Nanobody mutations against a Chloroflexota Rieske domain-containing protein

Target, a Rieske domain-containing protein from Chloroflexota (possibly one domain of it): MTIDVPPVPAPFPAGLAAPGSETGAWTSLLDVEALAPGAMCRVSRGELDLLLAWTDAGIVVTDDRCPHMSAPLSIGMLAGCVVACPLHEGRFDLCSGDPVRMPTTGGLDPDGVYHPTWSPSGGDPKVDPPGKKAEARRLTRVRRIRFYPVRIVAGSTRGNGARGVIEARLPTPAG

Starting nanobody (VHH, 113 residues): DVQLQASGGGSVQAGGSLRLSCVASQNISDLDMLGWYRQVPGSQRERVALIWKEEIAYAGSVEGRFTISRDNAKNSIYLQMNNLKPEDSAVYYCRAGLTRPYWGQGTQVTVSS

This is the structural model for those sequences.
């Protein structure tokens, strides 16, 4: 046994399954050896670009898209359960699905509450001139993160060094 | 495979400027993400600036002082660093690619007070 933290799925957030995922097929995504605790990885399957993250609560699988404007979360930063979006400084809890810091451009949180623009430097935030850009930012809604069911299954190729395979249930085409 | 060669680092007094360059071995217009990161010994590599699609983002500590740019014809990514501070001292790494990231070997920037 050479790992410090056993690879287990994080508790699944109630009511936040990605559409169609709970009845989907289990799909192999990544050998556990390719993902370290505290790390994130992007894996693509068909039209899905997936984020695999080893949070303090265990392994999660989500879309690799910021709930604000779809920027890839995998190029952000993970600390514990919290991922920081690379573009607008939003922070999202991968263990609950909720935003914990709204993006610098502001907008509506998942409950429809407005949050103004702000600056990470602590200075005055930029205020957009009136127009389509300002309205788009005011109306942008940050969504809760959706999750794919995850399991860890035994590795298939070798007895030594295999720590299992991360699988997720992915939606199948309609039918 | 994409190889990245970073250059332009050096020593400069606080308040000075440096321009970092990163030359890619193949066409950067095909890559889905370009960026600059930096690392001090004993710390994690941190994002300084990035380009993703039409979006450019900066770390808060460098916004207004640093500018990332690209020249697709020269397969090059640049970081213009103005009003440098001692806390900007680090090894700077260019990055290309989102799904399969490629990294430059780094270029040292040292800012003296």
């Amino acid at each position: 046994m050479t790992i410090d933290v056993p690879p287990v799925p994080a508790p699944f957030p109630a009511g936040l399954a990605a559409p169609g995922s709970e009845t989907g097929a289990w799909t192999s995504l990544l050998d556990v050896e390719a993902l370290a605790p505290g790390a994130m990885c992007r894996v693509s399957r068909g039209e899905l670009d997936l984020l695999l993250a080893w949070t303090d609560a265990g392994i999660v699988v989500t879309d690799d898209r910021c709930p604000h404007m779809s920027a890839p979360l995998s190029i952000g930063m993970l600390a514990g359960c919290v991922v920081a979006c690379p573009l607008h400084e939003g922070r999202f809890d991968l263990c609950s699905g909720d935003p914990v810091r709204m993006p610098t451009t502001g907008g509506l949180d998942p409950d429809g509450v407005y949050h103004p623009t702000w600056s990470p430097s602590g200075g005055d935030p930029k205020v957009d001139p009136p127009g389509k850009k300002a309205e788009a930012r005011r109306l942008t809604r940050v969504r809760r993160i959706r999750f794919y069911p995850v399991r860890i299954v035994a590795g298939s190729t070798r007895g030594n060094g295999a720590r299992g395979v991360i699988e997720a249930r992915l939606p199948t085409p309609a039918g | 495979d994409v190889q990245l060669q970073a250059s332009g680092g050096g020593s400069v007094q606080a308040g000075g400027s440096l321009r970092l360059s990163c030359v890619a071995s193949q066409n950067i217009s095909d890559l889905d993400m370009l960026g600059w990161y930096r690392q001090v010994p004993g710390s994690q590599r941190e994002r300084v600036a990035l380009i993703w699609k039409e979006e450019i983002a900066y770390a808060g500590s460098v916004e207004g002082r640093f500018t990332i740019s690209r020249d697709n014809a020269k397969n090059s990514i640049y970081l213009q660093m103005n009003n440098l501070k001692p806390e900007d001292s680090a090894v700077y790494y260019c990055r290309a690619g989102l799904t399969r990231p490629y990294w430059g070997q780094g270029t040292q920037v040292t800012v003296s007070s």

The site is formed mostly by target loops and centres on the nonpolar residues A71, P72, I75 and L87, with R42 on a nearby strand. In the starting design, the binder's CDR2 lays W52 across A71, P72 and L87, sets E55 and A57 against L87, and meets I75 with L50. M33 in CDR1 also touches I75. From CDR3, L98 rests against R42, P72 and I75, and T99 hydrogen bonds to R42. Numbering is sequential along each chain and follows no antibody scheme.

All structures and binding changes described here are computed, and none has been measured in the lab. Each variant is made from, and compared with, the best design so far, called the parent sequence. Mutations are always in the binder.

1. W52S, in CDR2, is predicted to be strongly deleterious. In the parent sequence, the indole of W52 covers target A71, P72 and L87, whereas the serine variant has no reliably modelled binding position. A small polar side chain cannot bury that nonpolar surface, which suggests that the ring is an anchor for the interface. W52 stays.

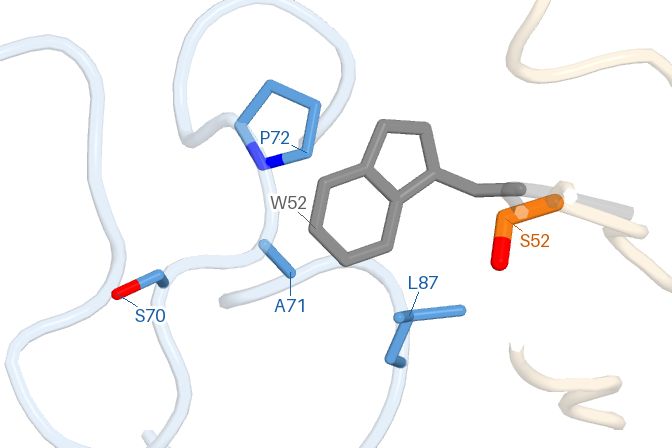
W52S beside target S70, A71, P72 and L87, with the old side chain in gray, the new one in orange and target residues in blue, as in all the close-ups. These views use one predicted model apiece and draw its polar contacts as dashes; the text goes by what most predictions agree on, which may be fewer bonds.

2. L50I, also in CDR2, is predicted to be neutral. Leucine and isoleucine both lie against target I75, and the framework residue R47 gains a hydrogen bond to the backbone of target P86. The two side chains are equal in size and similarly hydrophobic, and in this setting either seems to serve. The parent sequence keeps L50.

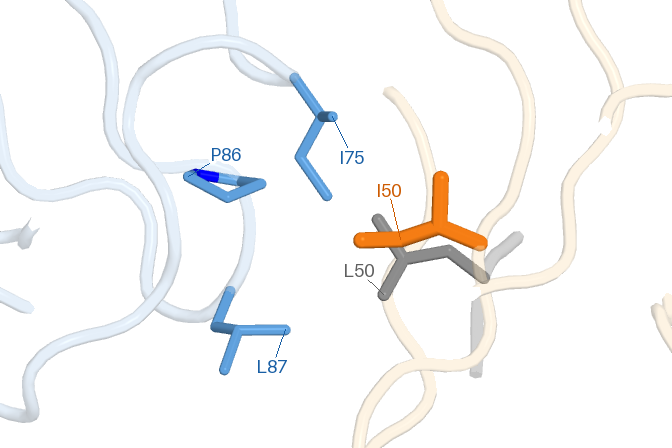
L50I with target I75, P86 and L87.

3. R95L, at the base of CDR3, is predicted to be strongly beneficial. Both side chains only graze target I75, so direct contact does not explain the gain. The changes lie elsewhere: in the binder's framework, Y37 now hydrogen bonds to the backbone of target I75, Q44 meets M77, and R47 hydrogen bonds to the backbone of P86. Meanwhile binder M33 draws back from I75, and L98 from R42 and P72. Removing a long, charged side chain beside a nonpolar patch may let the framework settle closer to the target. R95L enters the parent sequence.

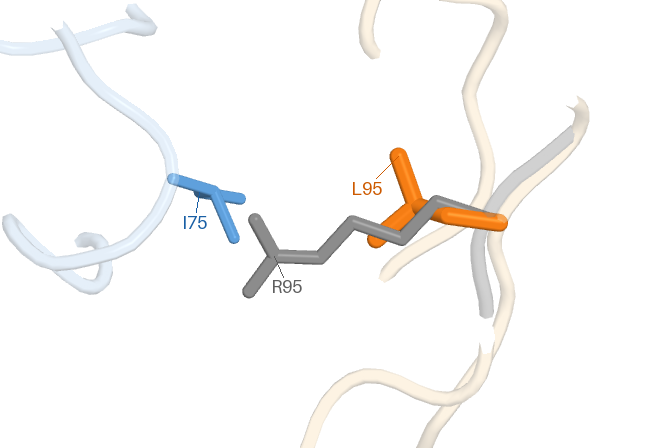
R95L near target I75, with the old binder laid onto the new pose.

4. For T99N in CDR3, the prediction is neutral. In the current parent sequence, residue 99 hydrogen bonds to target R42 through its own backbone, and asparagine keeps that bond. A main-chain interaction need not depend on the side chain, which probably explains why one small polar residue can stand in for another. T99 is retained.

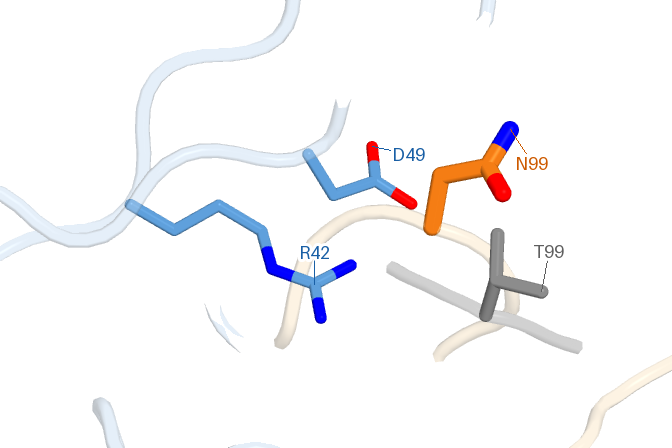
T99N with target R42 and D49.

5. E55Y in CDR2 and L95Y in CDR3 are together predicted to be strongly deleterious. Binder E55 lies against target L87 and H88 and forms a salt bridge with R137, while L95 sits at the edge of I75. The variant cannot be placed on the target with confidence. Tyrosine at 55 gives up the charge that pairs with R137, and tyrosine at 95 adds bulk that could crowd the interface. Either might be responsible, and neither is kept.

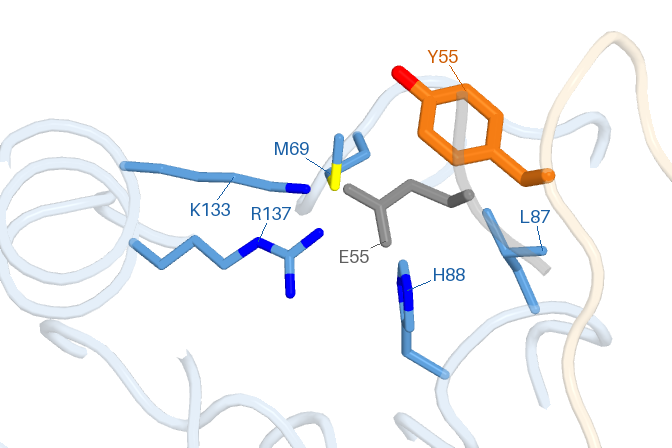
E55Y among target M69, L87, H88, K133 and R137.

6. Pairing A57Y in CDR2 with P101R in CDR3 is predicted to be strongly deleterious. Before the change, binder A57 touches target L87, and P101 rests against R42 and I75. Afterwards, no dependable binding arrangement emerges. Tyrosine may be too large for the space beside L87, and arginine replaces a rigid, nonpolar residue with a positive charge near target R42. The two effects cannot be separated, and the parent sequence is unchanged.

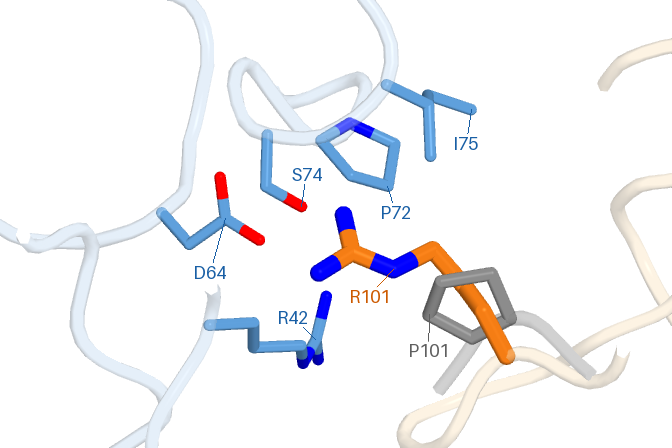
P101R near target R42, D64, P72, S74 and I75, with the variant laid onto the earlier design's pose.

7. L50I, now made in the parent sequence that carries R95L, is predicted to be deleterious. Here binder L50 reaches both I75 and P86 on the target, and isoleucine keeps only P86. Isoleucine branches closer to the backbone, a shape that seems adequate for touching I75 alone, as in variant 2, but less able to span both residues. A mutation that is neutral in one background can therefore carry a cost in another. L50 remains.

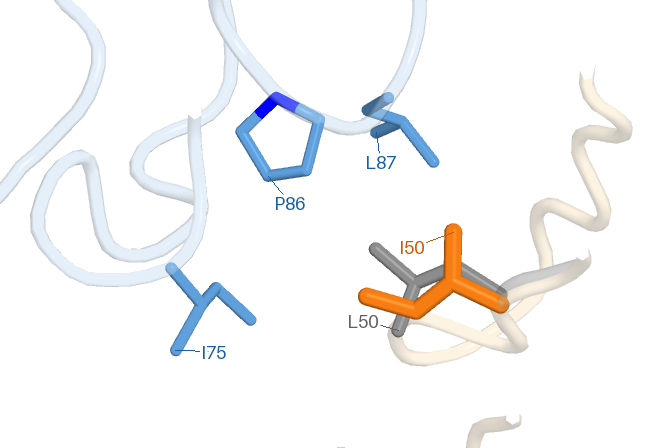
L50I in the R95L background, with target I75, P86 and L87.

8. The combination of E55D and L95M is predicted to be deleterious. Aspartate at 55 still touches target L87, but loses both the contact with H88 and the salt bridge with R137. Methionine at 95, like leucine, only brushes I75. Aspartate has the charge of glutamate on a chain one carbon shorter, so insufficient reach is a plausible cause, although a contribution from L95M cannot be excluded. Both mutations are dropped.

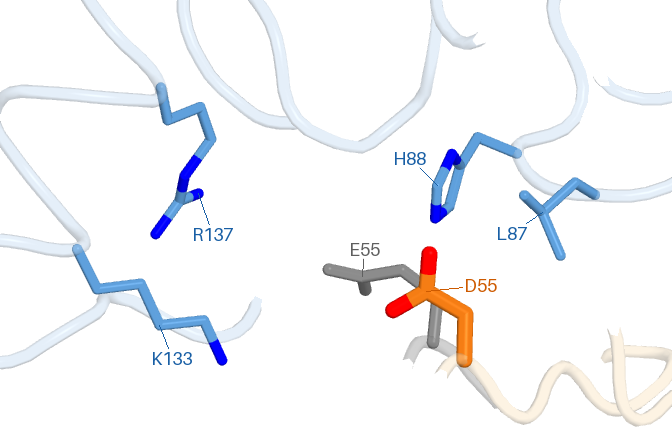
E55D with target L87, H88, K133 and R137.

9. W52G with T99V is predicted to be deleterious. In the parent sequence, W52 hydrogen bonds to the backbone of target M69 and covers S70, A71, P72 and L87, while glycine retains only a faint touch on L87. V99 loses the backbone hydrogen bond to target R42 and sits loosely near R42, D49, R65 and P72. The binder also shifts, giving up its Q44 contact with M77, its L50 contact with I75 and its E55 contact with L87. In exchange, binder M33 meets I75, R100 meets R42, and E54 forms a salt bridge with K133, which apparently does not compensate. Loss of the ring would fit variant 1, but T99V may share the cost. Neither is carried forward.

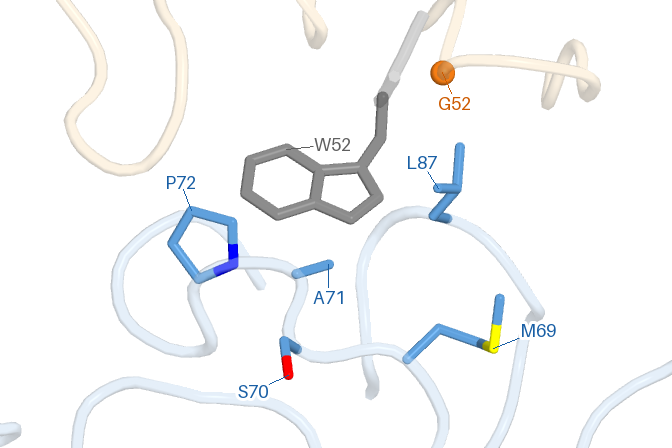
W52G beside target M69, S70, A71, P72 and L87.

10. A57N in CDR2 plus R100K in CDR3 is predicted to be deleterious. N57 keeps the contact with target L87 and adds a hydrogen bond to its backbone, and binder R47 comes up against P86. Binder R100 lies close to the like charge of target R42 but hydrogen bonds to target S44, whereas K100 lacks that bond and hardly reaches R42. With gains and losses on both sides, the contacts give no clear explanation. The lost S44 bond and the extra bulk at 57 are both candidates. The parent sequence keeps A57 and R100.

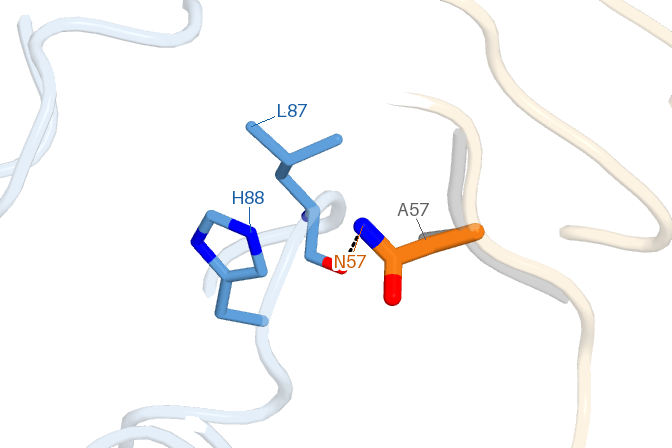
A57N with target L87 and H88.

11. On its own, A57L is predicted to be strongly deleterious. Leucine touches target L87 just as alanine does, and binder R47 gains a hydrogen bond to the L87 backbone. The neighbours suffer, however: binder W52 loses S70, and E55 loses L87 and H88. The larger side chain appears to act as a wedge, holding the rest of CDR2 away from the target. This would also fit the outcomes with tyrosine and asparagine at 57, though those came with second mutations. A57 stays.

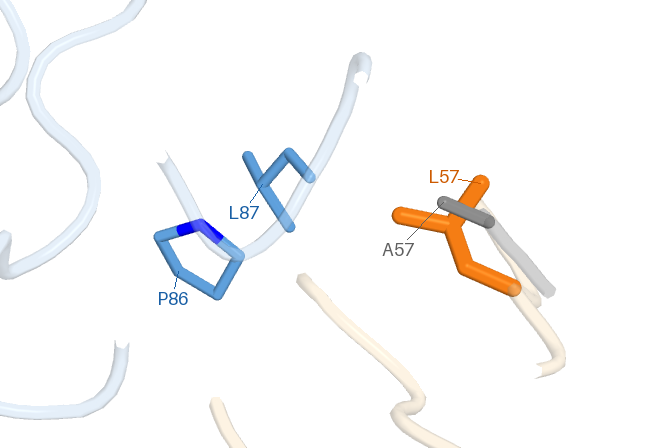
A57L with target P86 and L87.

12. The prediction for W52T is deleterious. Threonine touches only target L87, giving up S70, A71, P72 and the hydrogen bond to the M69 backbone. Binder L50 also loses I75, and E55 and A57 lose L87. CDR3 gains a salt bridge from R100 to target D49 and a contact from P101 to P72, without making up the difference. Like serine and glycine, threonine is probably too small to cover this patch and seat the loop around it. W52 is kept.

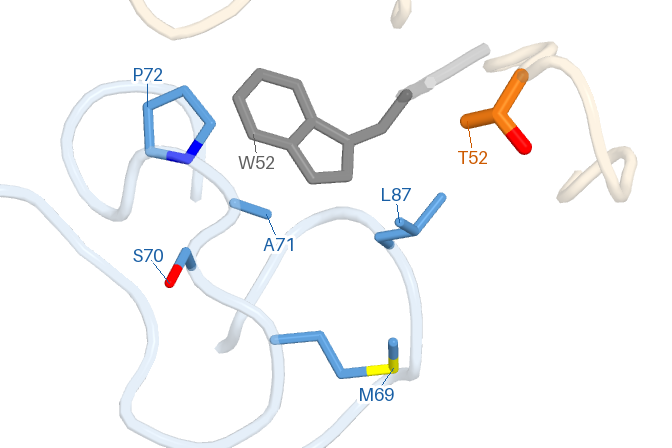
W52T beside target M69, S70, A71, P72 and L87.

13. M33L, in CDR1, is predicted to be beneficial. Methionine only skims target P72 and I75, while leucine fits firmly against both. Its branched, less flexible side chain probably matches these nonpolar residues better. Elsewhere, binder E55 gains a contact with target M69, and T99 now hydrogen bonds to R42 through its side chain in place of its backbone. M33L joins R95L in the parent sequence.

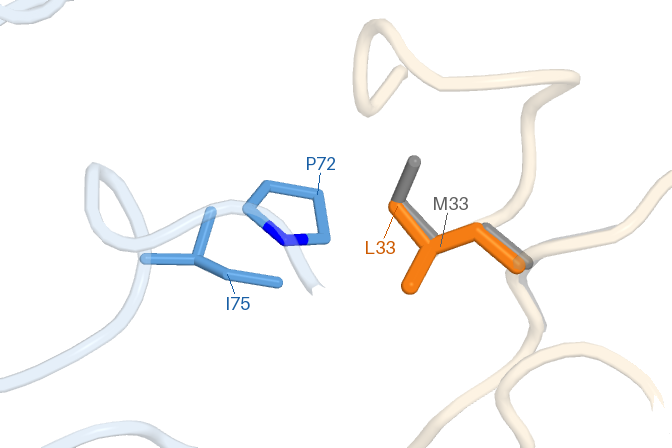
M33L with target P72 and I75.

14. Together, W52F and A57G are predicted to be beneficial. F52 still covers target S70, A71, P72 and L87, although it has no ring NH and loses the hydrogen bond to the M69 backbone. G57 makes only slight contact with L87. In the framework, binder R47 now lies against P86, and E63 hydrogen bonds to S119 and touches P120. A slimmer CDR2 that keeps an aromatic ring may let the binder sit closer and reach this further target loop. Neither mutation is tested alone, so the credit goes to the pair, and both enter the parent sequence.

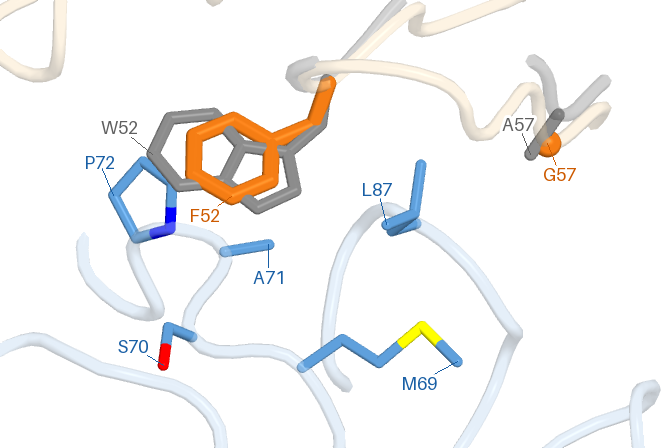
W52F and A57G with target M69, S70, A71, P72 and L87.

15. L50F is predicted to be strongly deleterious. By now, binder L50 is nestled among target I75, P86 and L87, and with phenylalanine there the complex can no longer be modelled convincingly. The rigid ring is probably too large for the space. Along with the isoleucine variants, this suggests that shape matters at position 50 as well as hydrophobicity. L50 stays.

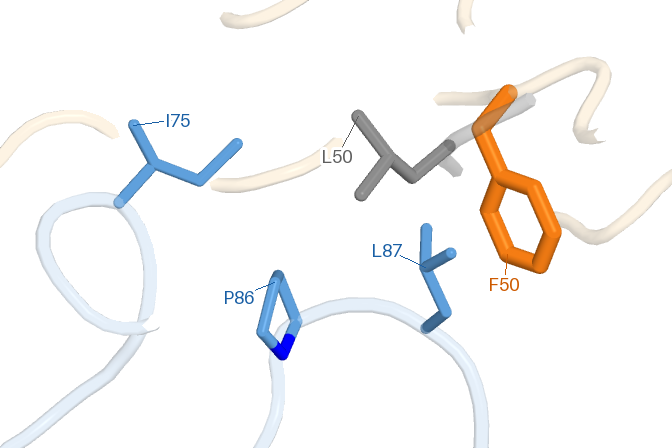
L50F with target I75, P86 and L87.

The best design overall is variant 14, which carries M33L, W52F, A57G and R95L. It is predicted to bind far better than the starting nanobody, and its interface is modelled with confidence.

Final sequence: DVQLQASGGGSVQAGGSLRLSCVASQNISDLDLLGWYRQVPGSQRERVALIFKEEIGYAGSVEGRFTISRDNAKNSIYLQMNNLKPEDSAVYYCLAGLTRPYWGQGTQVTVSS

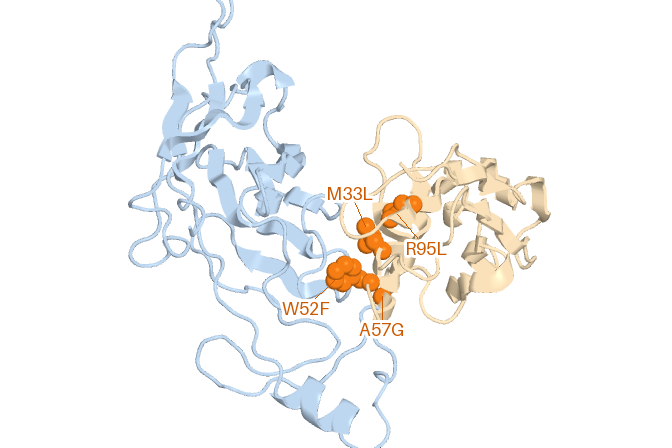
The whole final complex, with the target in pale blue, the binder in pale orange and the side chains that differ from the start as orange spheres.

For this target, the predictions favor a closely fitted nonpolar core. Binder position 52 needs an aromatic ring over target S70, A71, P72 and L87, and phenylalanine serves when paired with G57. Leucine suits position 33, against P72 and I75, and position 50, among I75, P86 and L87, with P101 adding cover on I75. Position 57 does best with alanine or glycine. At 95, leucine is strongly preferred to arginine, although it makes little direct contact.

Around that core, the predictions favor keeping the polar contacts of the final design. Binder E55 forms a salt bridge with target R137 and a hydrogen bond with H88, and T99 hydrogen bonds to R42, with asparagine also tolerated there in an earlier parent sequence. The framework takes part too, though these residues are never mutated: Y37 bonds to the backbone of target I75, Q44 touches M77, R47 bonds to the backbones of P86 and L87 and pairs with E89, and E63 bonds to S119 and S121.

The changes to avoid, by these predictions, are small side chains at 52, bulk at 57, and phenylalanine at 50, as well as isoleucine there once the position spans I75 and P86. Replacing E55, L95, R100 or P101 also calls for caution, though that evidence comes only from double mutations.